The target is a bacterial methylmalonyl-CoA/ethylmalonyl-CoA epimerase.

Target sequence: MIKGIGHIGIFVSDIAAAVESLCKTFDLEMPAIKDVPERSMKVAVIPWGGAALELVEDYSKDGSVAHMVKERGSFIHHFCLVSDNIEADIAKLHDKGAQMATPEPVVGLRGKRIAFIKSGILDDVPIELSEP

Starting nanobody, numbered sequentially rather than by an antibody scheme: QVQLVQSGGGLVQAGGSLRLSCAASVRDFRDYNMGWYRQAPGKQRELVADITSGGTTYYADSGKGRFTISRDNAKNTVYLQMNRLKPEDTAVYYCHAVWIYDLLPEAWGQGTQVTVSS

Predicted starting complex, target first:
Amino acid sequence: MIKGIGHIGIFVSDIAAAVESLCKTFDLEMPAIKDVPERSMKVAVIPWGGAALELVEDYSKDGSVAHMVKERGSFIHHFCLVSDNIEADIAKLHDKGAQMATPEPVVGLRGKRIAFIKSGILDDVPIELSEP
Amino acid sequence: QVQLVQSGGGLVQAGGSLRLSCAASVRDFRDYNMGWYRQAPGKQRELVADITSGGTTYYADSGKGRFTISRDNAKNTVYLQMNRLKPEDTAVYYCHAVWIYDLLPEAWGQGTQVTVSS
């Protein structure tokens, strides 16, 4: 069952600066910044009112995300729906004519099983399913 | 795996025009953001233009107003129309594709030389 919105994923150029700016401006507790070296990314999760902001910095030297952020600034990439049974929810989505971007769930940046829903539901806005 | 095949480069006089093409060997081309980068000798590769899967375009300042990116999803092809070319536009131009869901995998074309003579 889809339980609600889990997070909004946002790419940033400098995750330490972004976390400090958001947490100071809105009086939020400073989160840990997690390094994911196999993806050349850093992740911070800022809980907020039952959902979260997921900030991601791509620090790869030639990565397209790093270039996109450098040229355009921070941007919202996706939103995430929390599923308590990801296989069952995928099956329900298939029955409604939706498709998944990958044949099976994969491990995401937060170490949880996730699956992106193929575009077309909300144009090219990526929608993630994630286990809690 | 995504393969990108480029065409359309060459030598042109200043003030001239060229159209670059890049054909992608993918099943779901609509799921990719496409872009054009360039690299002049002794410089780092830089973004020239990109176009999202939904058709939203971005242009770097160096080509804004002179360059137009477009895509034909039926042909799995992205184009860069370059007008009023300057000697400073001389570079190897690279087509680029990024899968929209994970922003991985990404792929690069083989490169196309563009030379603008005075």

All structures and outcomes here are computed, and statements about binding reflect a model's assessment of the interface, not measurements.

The first variant, Y101P, replaces a CDR3 tyrosine of the binder that lies against the target's Ala101, Phe116, Lys118 and Ser119 and hydrogen-bonds to Ser119. It scores below the starting design, which remains the running best. The model cannot place the variant reliably. Proline lacks both the aromatic ring and the hydroxyl, and it constrains the backbone, any of which could explain the loss.

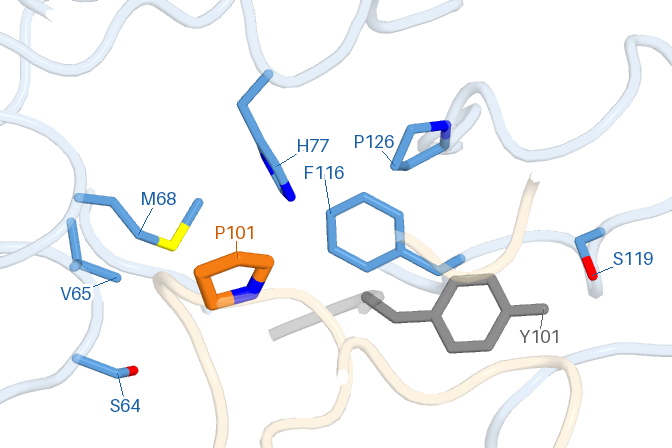
Y101P laid onto the earlier design's pose near the target's His77, Phe116 and Ser119, with the old side chain in gray, the new one in orange and target residues in blue. Each close-up shows one of several predicted models, with close polar atoms joined by dashes; some don't hold up in repeat predictions, and the text doesn't count them.

T52R+Y101Q changes the same tyrosine along with CDR2 Thr52, which only grazes the target's Asp124. This variant is expected to be a weaker binder than the running best. Its binding mode is uncertain. Glutamine can hydrogen-bond but offers no ring to the target's Phe116, and arginine adds considerable bulk in CDR2; the two effects cannot be separated.

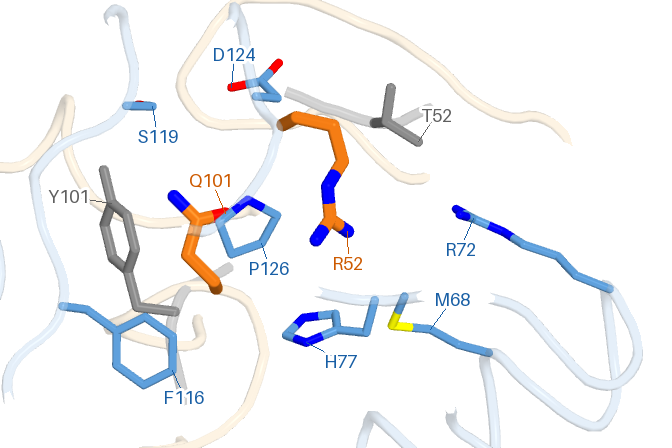
T52R+Y101Q, with target residues including Arg72, Phe116, Ser119 and Asp124.

Y101H+D102E pairs another replacement of Tyr101 with one at its neighbor Asp102, which forms a salt bridge with the target's Arg39. The result is a predicted loss, again without a dependable pose. Histidine is smaller and more polar than tyrosine, while glutamate holds its charge farther from the backbone. Either could disturb the fit of CDR3.

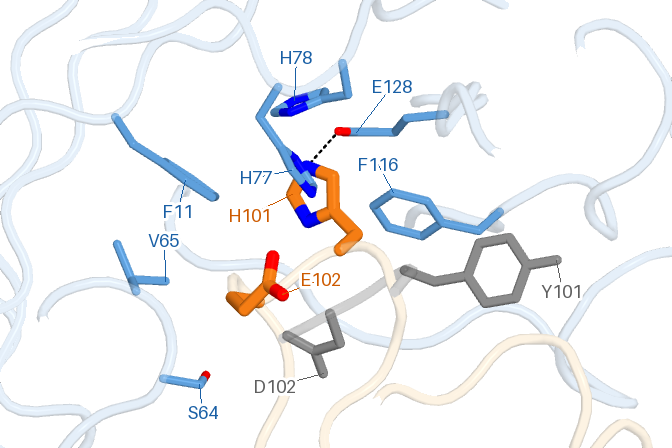
Y101H+D102E, with target residues including Phe11, Val65, His77 and Phe116.

G54S adds a side chain in CDR2, where Gly54 hydrogen-bonds through its backbone to the target's Asp124. The variant scores level with the running best and is not carried forward. Ser54 rests against Asp124 and hydrogen-bonds to it, so a small polar group appears to fit, perhaps merely exchanging one bond for another.

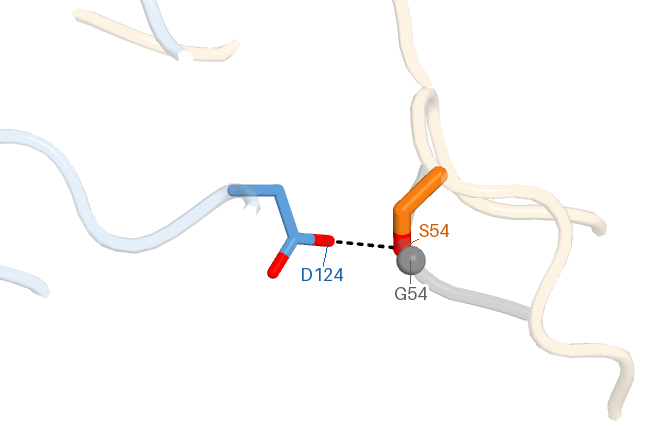
G54S beside the target's Asp124.

G54D puts a carboxylate at that same position, where the glycine backbone meets the target's Asp124. It scores below the running best. No well-defined complex emerges. Since serine is tolerated, the likely cause is repulsion between the two aspartates rather than the presence of a side chain.

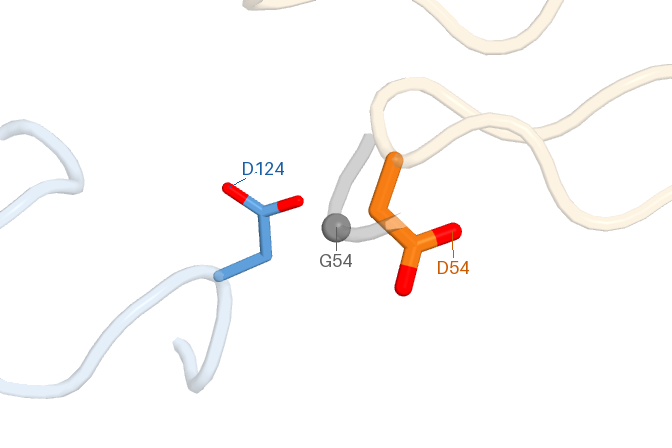
G54D beside the target's Asp124.

Y58R replaces a CDR2 tyrosine that lies along the target's helical residues Glu71 and Arg72 and hydrogen-bonds to Glu71, including its backbone. A weaker binder is expected. The variant has no settled position on the target. Arginine could in principle pair with Glu71, but it gives up the flat ring and brings a positive charge close to Arg72.

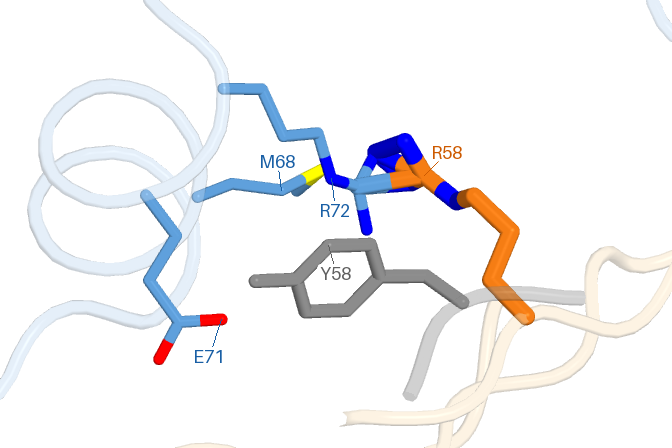
Y58R near the target's Met68, Glu71 and Arg72.

L104T alters the CDR3 leucine that leans on the target's Arg39. It scores above the starting design and becomes the running best. Thr104 hydrogen-bonds to Arg39, where leucine offered only nonpolar contact. A small hydroxyl-bearing side chain is plausibly the better partner for this charged group.

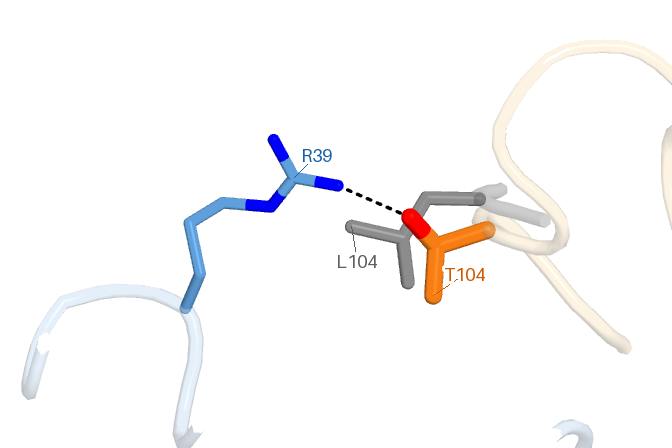
L104T beside the target's Arg39.

S53N+Y58D, built on the Thr104 design, changes two CDR2 residues. In that design's model, Ser53 only brushes the target's Asp124, and Tyr58 makes marginal contact with Arg72. The pair gives a predicted loss and is dropped. The model leaves its placement unresolved. Asp58 would remove the ring and add negative charge near the target's Glu71, though this variant alone cannot assign the loss to either replacement.

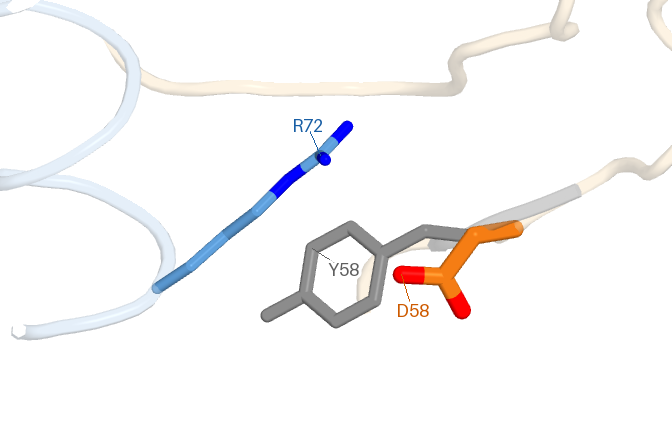
The Y58D replacement near the target's Arg72.

G54R returns to Gly54, which in the running best is only loosely in contact with the target's Asp124. Predicted binding is essentially unchanged, and glycine stays. Arg54 lies against the target's Asp123 and Asp124 and forms a salt bridge with Asp123. This acidic loop seems to accept positive charge more readily than negative, but the cost of ordering and desolvating a long side chain may cancel the benefit.

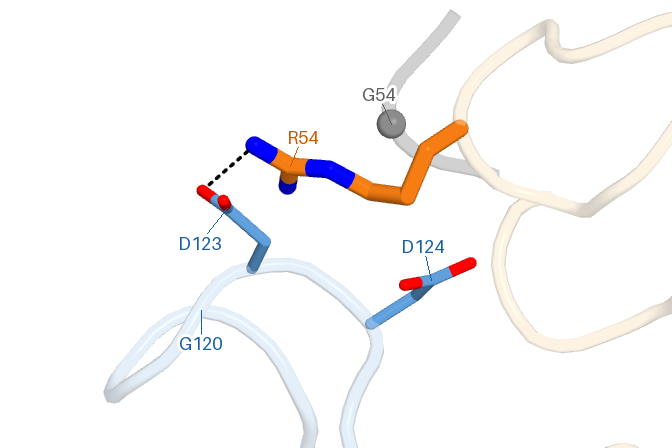
G54R with the target's Gly120, Asp123 and Asp124.

W99Y exchanges one aromatic residue for another in CDR3, where Trp99 covers the target's loop residues Ala101 and Thr102. The variant scores below the running best. Its docking is unreliable, so new contacts cannot be read. The larger indole probably covers this patch in a way that tyrosine's single ring cannot.

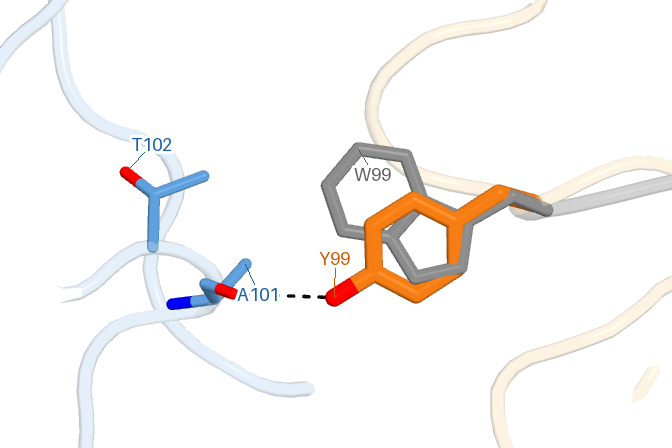
W99Y near the target's Ala101 and Thr102.

V98W enlarges the preceding CDR3 residue, a valine that sits against the target's Ser64. It is expected to be a weaker binder. The model finds no convincing arrangement for the complex. Tryptophan may be too large for the space beside this target helix, or it may distort CDR3 itself.

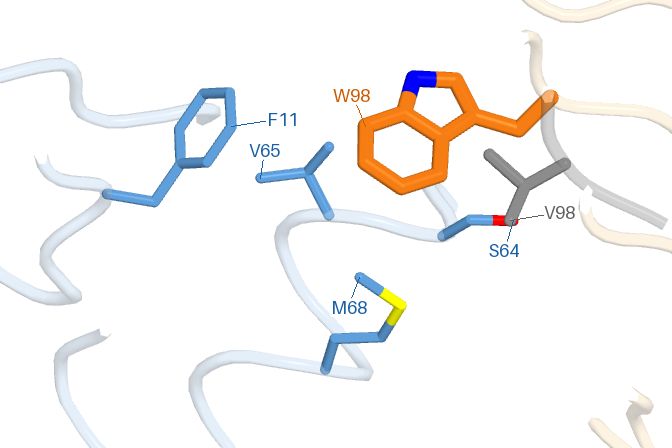
V98W near the target's Phe11, Ser64, Val65 and Met68.

S53N now appears alone, replacing the serine that skims the target's Asp124. It scores on a par with the running best and is not kept. Asn53 hydrogen-bonds to the target's Ser119, with no evident net benefit. Because this replacement is tolerated on the same background, the loss with S53N+Y58D most likely comes from Y58D.

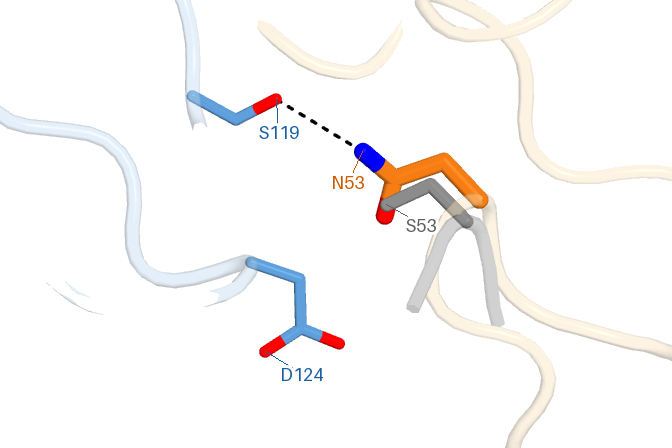
S53N with the target's Ser119 and Asp124.

P105I replaces a CDR3 proline that has no persistent contact with the target. The outcome is a large predicted gain, and this variant, which retains Thr104, becomes the running best. Ile105 makes no lasting contact either, so direct interactions do not explain the result. One possibility is that removing proline's backbone constraint lets CDR3 present its neighboring residues more favorably.

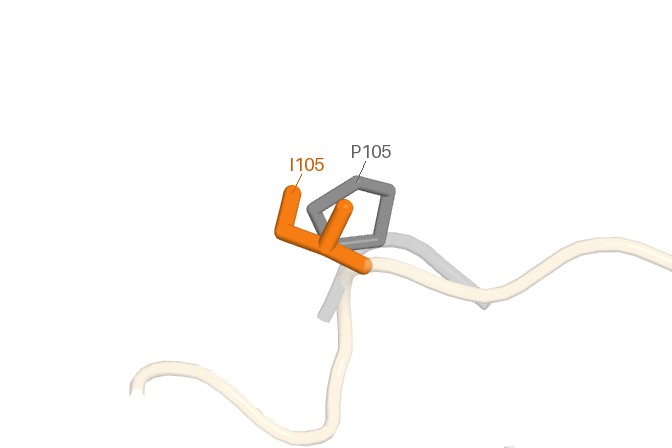
P105I, with no target residue close enough to be drawn.

Y101P+L103N changes two CDR3 residues of this running best. Tyr101 still contacts the target's Ala101, Phe116, Lys118 and Ser119, while Leu103 nestles among the target's Phe11, Val65, Met68, Phe75 and His77. The variant scores far below the running best. No credible pose remains. Y101P is already unfavorable alone in the starting design, and a polar amide is probably ill suited to the largely hydrophobic pocket, but the share due to L103N is not isolated.

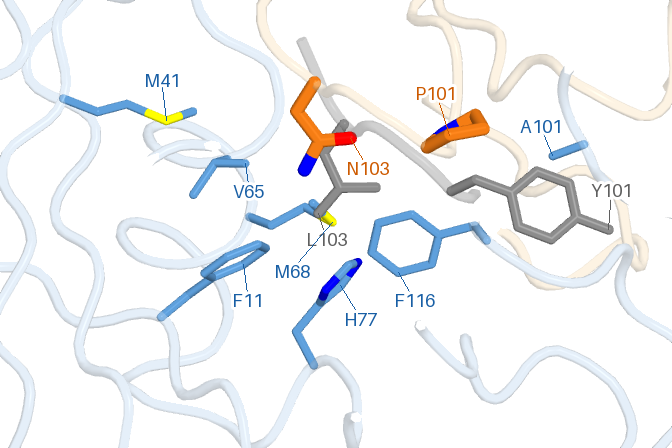
Y101P+L103N, with target residues including Phe11, Val65, Met68, His77 and Phe116.

S53K replaces Ser53, which in the current running best hydrogen-bonds to the target's Asp124. The result is a predicted loss, so serine stays. Lys53 lies against the target's Ser119 and Asp124 and hydrogen-bonds to Ser119, but forms no salt bridge with the aspartate. Given that asparagine is tolerated on an earlier background, the position may suit short polar side chains better than a long charged one.

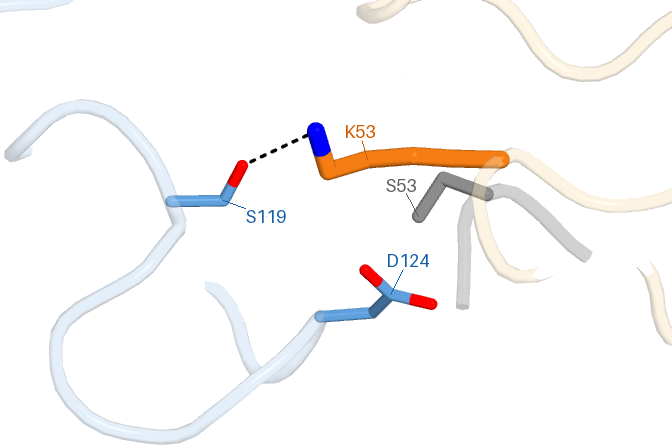
S53K with the target's Ser119 and Asp124.

N33L+G54S combines a replacement of CDR1 Asn33, which has no consistent target contact, with one of Gly54, whose backbone again hydrogen-bonds to the target's Asp124. The variant is expected to be a stronger binder and becomes the running best. Leu33 makes nonpolar contact with the target's Met68, and Ser54 keeps the backbone bond to Asp124 while also bonding through its side chain. Elsewhere, the binder's Tyr58 gains a hydrogen bond to the backbone of Glu71, and its His96 and Glu106 gain hydrogen bonds to Ser64. G54S alone is neutral in the starting design, which hints at a role for Leu33, but the backgrounds differ and the gain can only be credited to the pair.

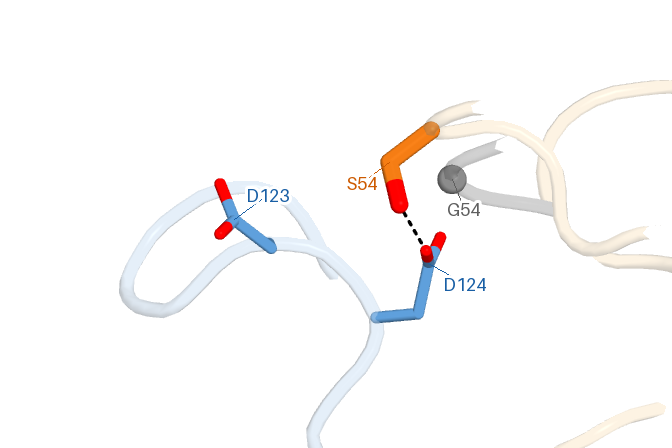
The G54S replacement beside the target's Asp123 and Asp124.

The best design overall is N33L+G54S+L104T+P105I, which scores far above the starting nanobody and has a confidently predicted interface.

Final sequence: QVQLVQSGGGLVQAGGSLRLSCAASVRDFRDYLMGWYRQAPGKQRELVADITSSGTTYYADSGKGRFTISRDNAKNTVYLQMNRLKPEDTAVYYCHAVWIYDLTIEAWGQGTQVTVSS

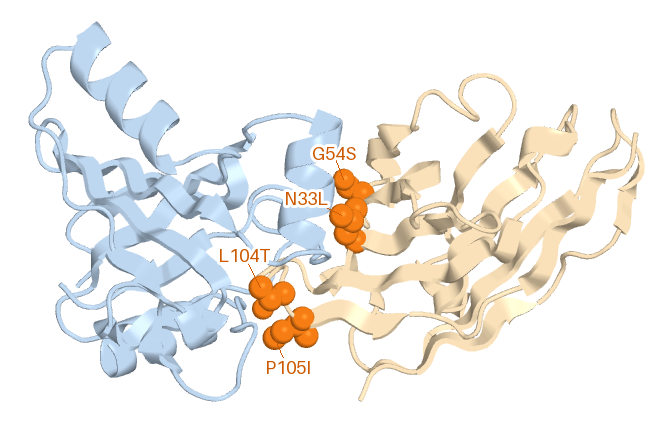
The final complex, with the target in pale blue, the binder in pale orange and the side chains that differ from the start as orange spheres.

Against this target, the predictions favor a CDR3 with aromatic and aliphatic side chains at its center. The binder's Trp99 covers the target's Ala101 and Thr102, Tyr101 lies on Phe116 and bonds to Ser119, and Leu103 occupies the pocket around Phe11, Val65 and Met68, with CDR1 Leu33 also reaching Met68. The target's Arg39 is well served by an acidic residue at binder position 102 and a small hydroxyl-bearing one at 104. Isoleucine is strongly preferred to proline at 105, despite making no steady contact.

Around this core, the modelled interface uses short hydrogen-bonding side chains at binder positions 52 to 54 against the target's Asp124, and Tyr58 against Glu71 and Arg72. Salt bridges from the binder's Asp28 and Asp31 to Lys118, and from Asp50 to Arg72, are present in both the starting and final designs but are untested. The predictions disfavor replacing Tyr101, shrinking Trp99, putting tryptophan at 98, and introducing aspartate at 54, lysine at 53 or a charged residue at 58. A polar residue at 103 is probably also best avoided.